The target here is an SH3 domain-containing protein from a bacterium, and the chain shown may be only part of it. The binder is a nanobody, a single antibody domain that reaches its target mainly through three loops, CDR1, CDR2 and CDR3. Residues are numbered straight along each chain, not by an antibody scheme.

Target sequence: MLKRPKNDRSTWSVNRGDKAMDKGRVKSDTGLNLRDKPNGHVIGVLRHNEEVELLDEVSFFRVRNRAGEIGYVHGDYLEQLPAGTGTSAAGTWSPHFEPVTYANARFVGEKIRVDRDFTPELDKIAGFAEQTDLQIWVTSSIRQLNNQVNGAIVKPAAKSCHHIGHAIDMNLLYRNELYNSKKLRKSHHPKLPGPLLDFIQLLRKDATLRWGGDFTTEDPVHIDDNLYNRDTVLYQAKLDNRVNRLNA

Starting nanobody: QVQLQESGGGLVQAGGSLRLSCTASGRTSGIFSMGWFRQAPGKEREFVATVLWFVDNPDYADSVKGRFTISRDNAKNTVYLQMNSLKPEDTAVYYCAALVLDADDPDDTERYWGQGTQVTVSS

What does the site offer? On the target, W137, L173 and L178 form a greasy area on strands. Around it lie polar Q135 and N176, positively charged R175, and negatively charged E177. N180 leads into a short helical stretch, S181, K182 and K183, which brings two more positive charges.

How does the starting nanobody meet it? From CDR1, F32 covers the target's W137, L173 and L178, while the S33 side chain hydrogen-bonds to the backbone of N176. From CDR2, L52 touches L173 and N176, and N57 bonds to Q135 and N176. From CDR3, D108 pairs with K182 and R111 with E177. Everything that follows is computed: a model predicts each structure, and a score on its interface, not a laboratory measurement, says whether a design gains or loses.

Suppose the binder takes two edits, P58Y in CDR2 and L99F in CDR3. P58 has no lasting contact with the target, and L99 only grazes N176, E177 and L178. What happens? Predicted affinity is far higher, and both edits carry forward into the new parent. F99 now rests against the target's E177, and Y58 lightly meets N176. The binder settles a little differently, so its L52 and V55 reach W137 and its N57 side chain bonds to N176, although F32 loses W137. The larger ring at 99 probably fills space that leucine leaves open, but the two edits share the credit.

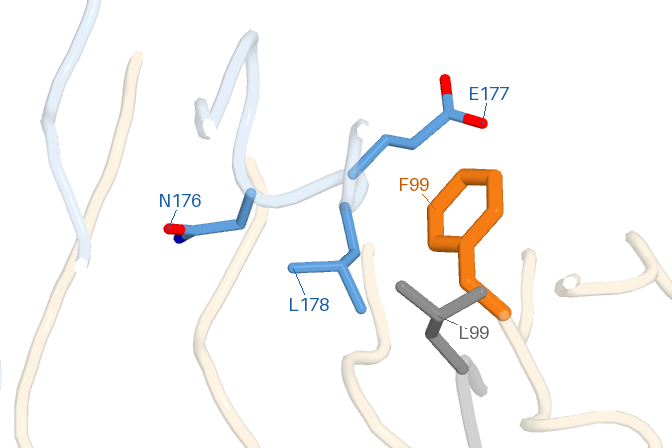
Close-up of the L99F edit, old side chain gray and new one orange, with the target's N176, E177 and L178 in blue. Each close-up shows one of several predicted models, with close polar atoms joined by dashes; only those that persist from model to model count as bonds in the text.

What if four edits arrive at once: Y58E, F99L, D105P and D108F? In the parent, Y58 brushes the target's N176, F99 lies against E177, and D105 and D108 form salt bridges with K182 and K183. Predicted affinity is far lower, and the parent stays. The model finds no placement it trusts, so new contacts can't be read. Losing two acids that face two lysines is a likely part of the trouble.

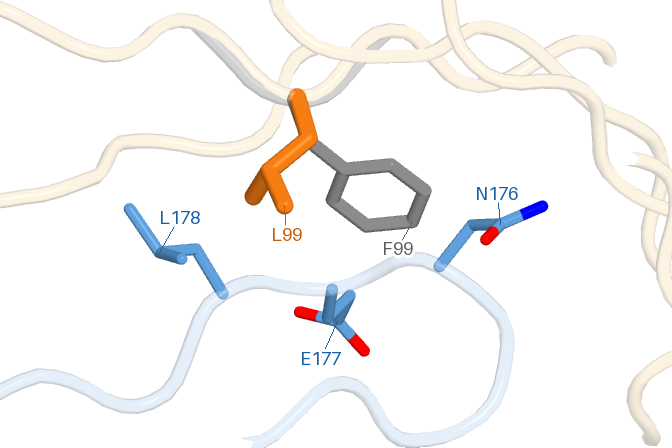
Close-up of F99L, laid onto the earlier design's pose, with the target's N176, E177 and L178.

Can a longer acid do the work of a shorter side chain? This round makes the edits N57E and D107E. N57 bonds through its side chain to the target's Q135 and N176 and through its backbone to N176; D107 bonds through its backbone to N180. Predicted binding is reduced, and the parent stays. E57 keeps the Q135 bond and the backbone bond, gains contact with V108, and loses its side-chain bond to N176. E107 keeps its bond, but neighboring D108 loses its salt bridge with K183. Perhaps the longer, charged glutamate suits N176 less well than asparagine's neutral amide, though the edits are not separated.

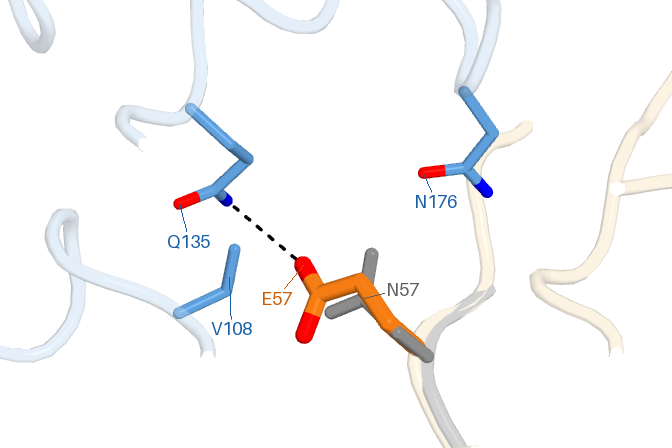
Close-up of N57E, with the old binder laid onto the new pose and the target's V108, Q135 and N176.

Now consider F99L with R111K, both in CDR3. Each parent residue meets the target's E177, F99 by contact and R111 by a salt bridge. Does a conservative pair pass? No: predicted affinity is far lower, and the parent is kept. Yet L99 touches E177 and L178, and K111 keeps the salt bridge and adds a side-chain bond to the backbone of N176. F32 even regains W137. The visible cost is at the binder's T50, which loses its bonds to R175 and N176. That may matter, but the contacts don't fully explain so large a drop.

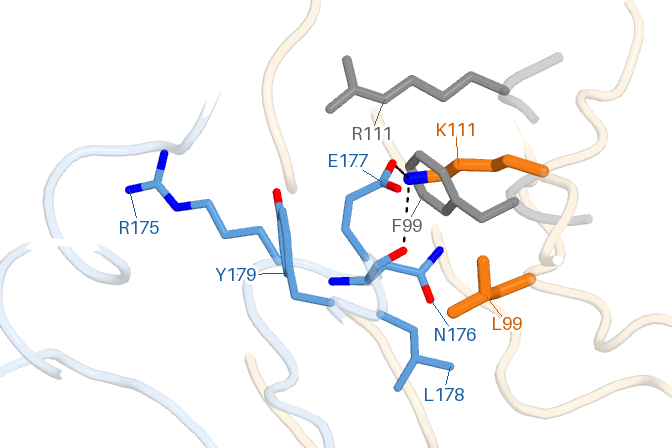
Close-up of R111K and F99L, with the target's R175, N176, E177, L178 and Y179.

What about edits mostly away from the contact surface: I31L in CDR1, with D102P, D107G and E110Y in CDR3? Of the four parent residues, only D107 has a steady contact, its backbone bond to the target's N180. Predicted binding is improved, and all four edits join the parent. G107 now bonds backbone to backbone with S181 and K182. Nearby, L101 touches L178, the D108 backbone bonds to N180, and the T109 side chain bonds to the backbone of L178; D59 gives up a bond to the backbone of R175. The richer CDR3 contacts plausibly explain the gain, but which edit brings them is unknown.

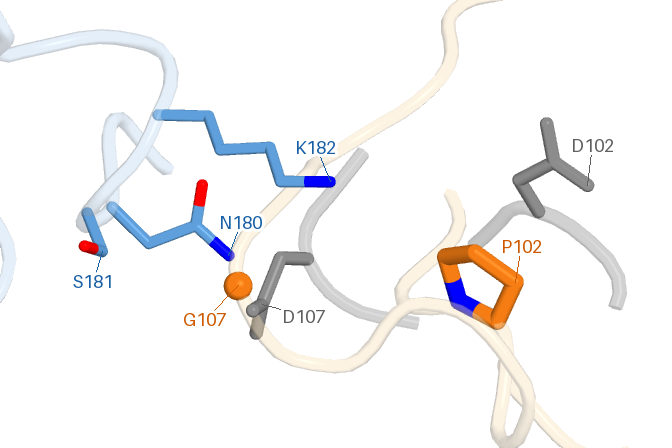
Close-up of D107G and D102P, with the target's N180, S181 and K182.

Would greasier or smaller side chains do at D59 and F99? The edits are D59L and F99V, where D59 lies against the target's R175 and F99 against E177. Predicted affinity is far lower, so the parent remains. L59 grazes Q135, R175 and N176, and V99 only grazes N176 and E177. CDR3 picks up new bonds to N180, K182 and K183, while S33, T50 and L52 each lose a contact. One likely factor is that leucine takes away the negative charge beside R175.

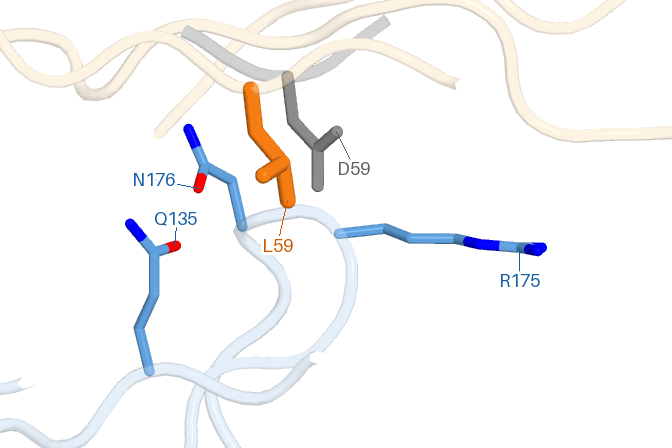
Close-up of D59L, with the target's Q135, R175 and N176.

And if the same two positions become small, with D59S and F99G? The parent contacts at stake are again those with the target's R175 and E177. Once more predicted affinity drops far below the parent, which stays. No trustworthy placement emerges. Serine has no charge to offer R175 and glycine has no side chain at all, so both contacts are probably weakened.

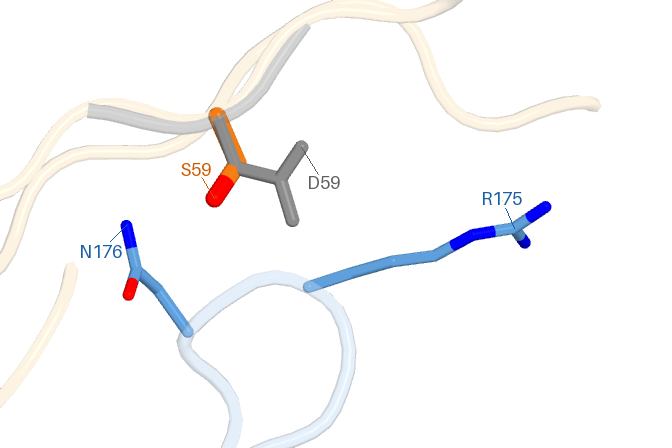
Close-up of D59S, laid onto the earlier design's pose, with the target's R175 and N176.

Next come S33A, Y58P, F99L and G107D together. In the parent, the S33 side chain bonds to the backbone of the target's N176, Y58 brushes N176, F99 meets E177, and the G107 backbone bonds to the backbones of S181 and K182. How does the set fare? Predicted binding is greatly reduced, and none of it is kept. A33 and L99 make only faint contacts, P58 makes none, and D107 bonds through its backbone to N180 instead. T50 loses its hold on R175, and V55 loses W137. Alanine has no hydroxyl to replace the S33 bond, which is probably one of several losses.

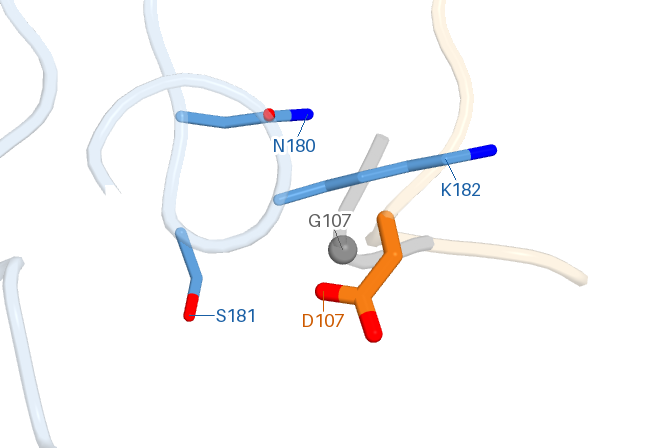
Close-up of G107D, with the target's N180, S181 and K182.

Can the binder spare the N57 side chain while growing a larger one at 101? The edits are N57G and L101W. N57 bonds to the target's Q135 and N176, and L101 touches L178. Predicted affinity falls a long way, and the parent stands. The model gives no reliable placement. Glycine cannot make the side-chain bonds of asparagine, a likely contributor, while the effect of the tryptophan can't be told apart.

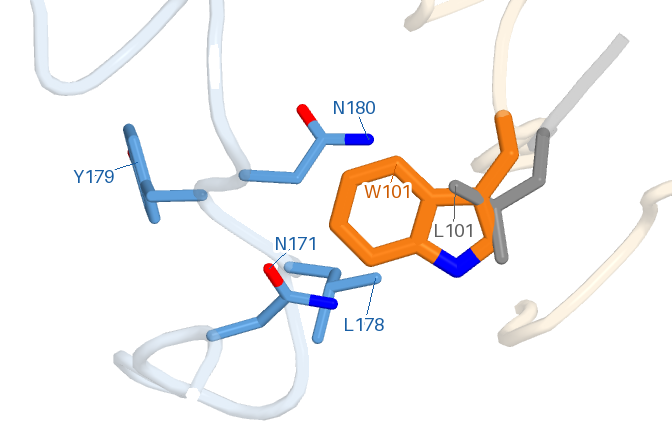
Close-up of L101W, laid onto the earlier design's pose, with the target's N171, L178, Y179 and N180.

This round spans the interface: F32W, L52S, D105Q and G107N. F32 covers the target's W137, L173 and L178; L52 touches L173 and N176; D105 pairs with K182; G107 bonds to the backbones of S181 and K182. Do these replacements hold the site? Predicted binding is far weaker, and the parent is unchanged. The predicted placement is too uncertain to read. Glutamine is neutral, so the charge pairing with K182 is presumably lost, but four edits share the blame.

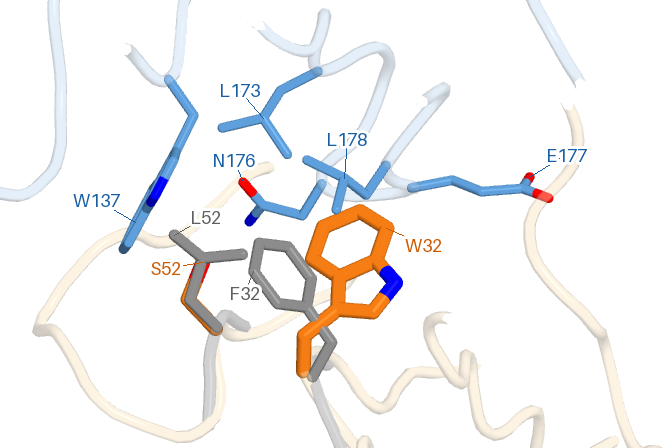
Close-up of F32W and L52S, laid onto the earlier design's pose, with the target's W137, L173, N176, E177 and L178.

What of four milder-looking edits, S33T, V51T, L101F and P106I? S33 bonds to the backbone of the target's N176, V51 grazes N176, L101 touches L178, and the P106 backbone bonds to N180. Predicted affinity is far lower here too, and the parent stays. With no dependable placement, the contacts offer no explanation, and it remains open which edit does the harm.

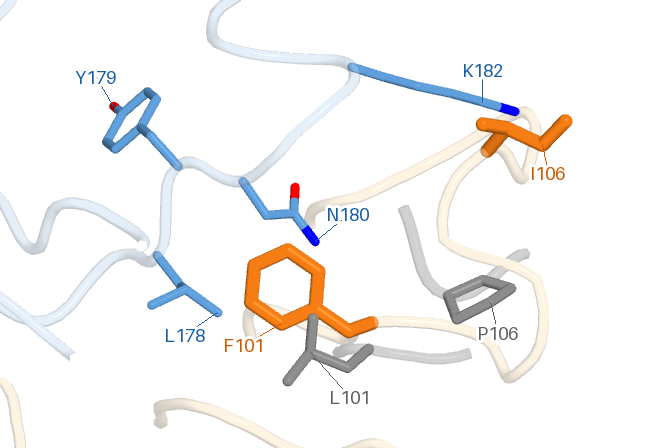
Close-up of L101F and P106I, laid onto the earlier design's pose, with the target's L178, Y179, N180 and K182.

Does F32 need its ring? Here F32V comes with G107D. F32 lies over the target's W137, L173 and L178, and G107 holds the backbones of S181 and K182. The answer is a large drop in predicted affinity, and the parent is retained. The nanobody takes up a different placement, in which V32 touches V108 and D107 has no lasting contact. Valine is smaller and not aromatic, so it probably cannot cover the greasy area as phenylalanine does.

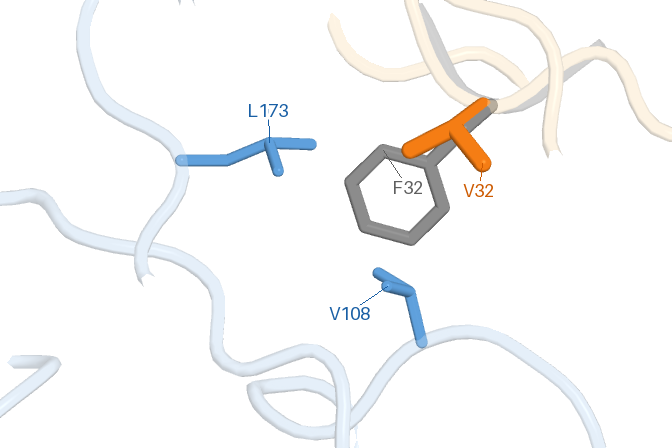
Close-up of F32V, with the old binder laid onto the new pose and the target's V108 and L173.

Suppose Y58P and F99L put back the starting residues at both positions. Y58 only brushes the target's N176, and F99 rests against E177. Is the loss small? It is not: predicted affinity is far lower, and the parent holds. P58 touches nothing steadily, while L99 still meets E177. Elsewhere S33 loses N176, T50 loses its contact with R175, and G107 gains a backbone bond to N180. The smaller, non-aromatic leucine may support the interface less well, though the pair is tested only as a pair.

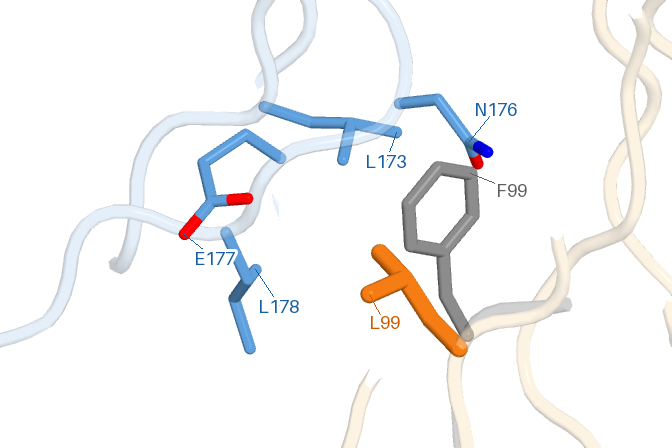
Close-up of F99L, with the old binder laid onto the new pose and the target's L173, N176, E177 and L178.

Now F32V, V55G, F99L and A103E. F32 covers the target's W137, L173 and L178, V55 touches W137, F99 meets E177, and A103 has no steady contact. What is left afterward? Very little confidence: predicted binding is far poorer, no clear placement appears, and the parent goes on as before. Three hydrophobic side chains shrink at once, which likely strips away greasy contact.

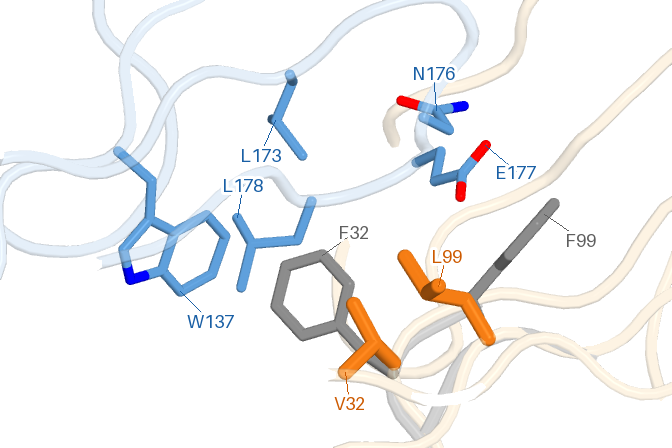
Close-up of F32V and F99L, laid onto the earlier design's pose, with the target's W137, L173, N176, E177 and L178.

Can position 101 carry a charge? The edits are D59S and L101R, where D59 lies against the target's R175 and L101 against L178. Predicted affinity is again far lower, and the parent survives. No placement can be trusted. Arginine's charge is probably a poor match for greasy L178, but the loss of the acid at 59 is mixed in.

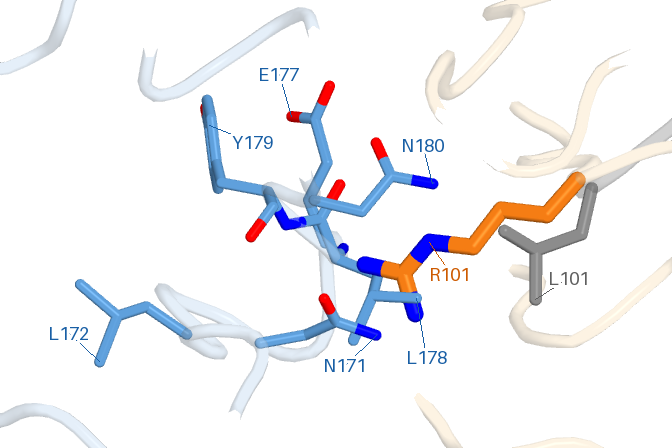
Close-up of L101R, laid onto the earlier design's pose, with the target's N171, L172, E177, L178, Y179 and N180.

What if chemistry is nearly preserved, with L101M, P106A, D108E and R111K? L101 touches the target's L178, the P106 backbone bonds to N180, and R111 pairs with E177. D108 bonds to N180 through its backbone, touches K182, and pairs with K183. Predicted binding is far worse, and the parent stays. M101 and K111 keep their contacts, but A106 and E108 merely graze K182, and D105 loses its salt bridge there. Glutamate has the same charge as aspartate, so its extra length is the likelier problem at 108.

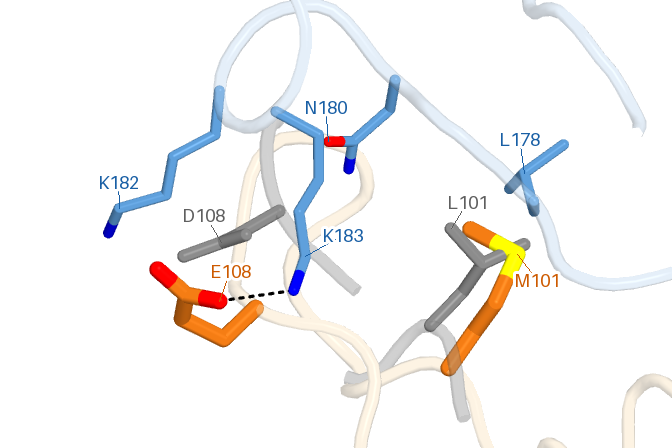
Close-up of D108E and L101M, with the target's L178, N180, K182 and K183.

Finally for this parent, take V55H in CDR2 and G107D in CDR3. V55 touches the target's W137, and G107 bonds to the backbones of S181 and K182. Predicted affinity is higher, and both edits carry forward. H55 touches G109 as well as W137, while D107 keeps both backbone bonds and adds contact with S181 and K182. Histidine's larger, aromatic side chain probably covers more of the target than valine, though D107 may contribute too.

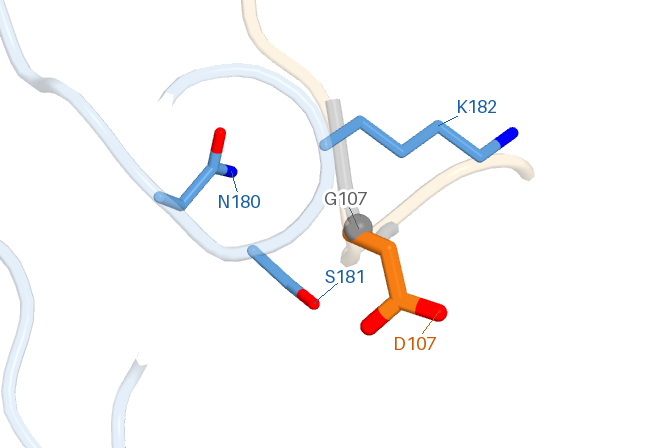
Close-up of G107D, with the target's N180, S181 and K182.

This is the best design of the series, with predicted affinity far higher than the starting nanobody's. It differs from the start by I31L, V55H, P58Y, L99F, D102P and E110Y; position 107 has gone from aspartate to glycine and back.

Final nanobody: QVQLQESGGGLVQAGGSLRLSCTASGRTSGLFSMGWFRQAPGKEREFVATVLWFHDNYDYADSVKGRFTISRDNAKNTVYLQMNSLKPEDTAVYYCAAFVLPADDPDDTYRYWGQGTQVTVSS

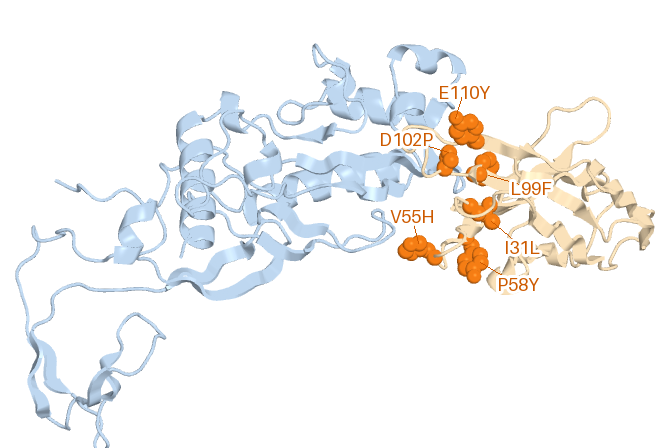
The whole final complex, target pale blue and binder pale orange, with the side chains that differ from the start as orange spheres.

So what does this target want from a binder? Every round combines edits, so each lesson is a leaning of the predictions, not a proven rule for one residue.

Against the target's W137, L173 and L178, the predictions favor greasy or aromatic side chains: F32, L52 and L101, with H55 beside W137. Rounds that shrink F32, make L52 polar, or replace L101 with a larger, charged or even similar side chain all lose. At 99, phenylalanine is favored over leucine, valine and glycine.

Around N176, small polar groups serve well: S33 and N57 both bond there, and the rounds that alter them lose. Facing the positive charges, the predictions favor acids: D59 beside R175, D105 with K182, and D108 with K183. Charge alone may not suffice, since D108E appears in a losing round. Facing E177, R111 is favored; lysine keeps the salt bridge, yet both rounds that include it lose.

Position 107 is less settled. Its backbone bonds to S181 and K182 appear with either glycine or aspartate, and aspartate appears in losing rounds as well as in the final design. What the predictions advise against is removing the acids that face the lysines and R175, trimming the greasy contacts, or assuming that a similar residue will do the same job.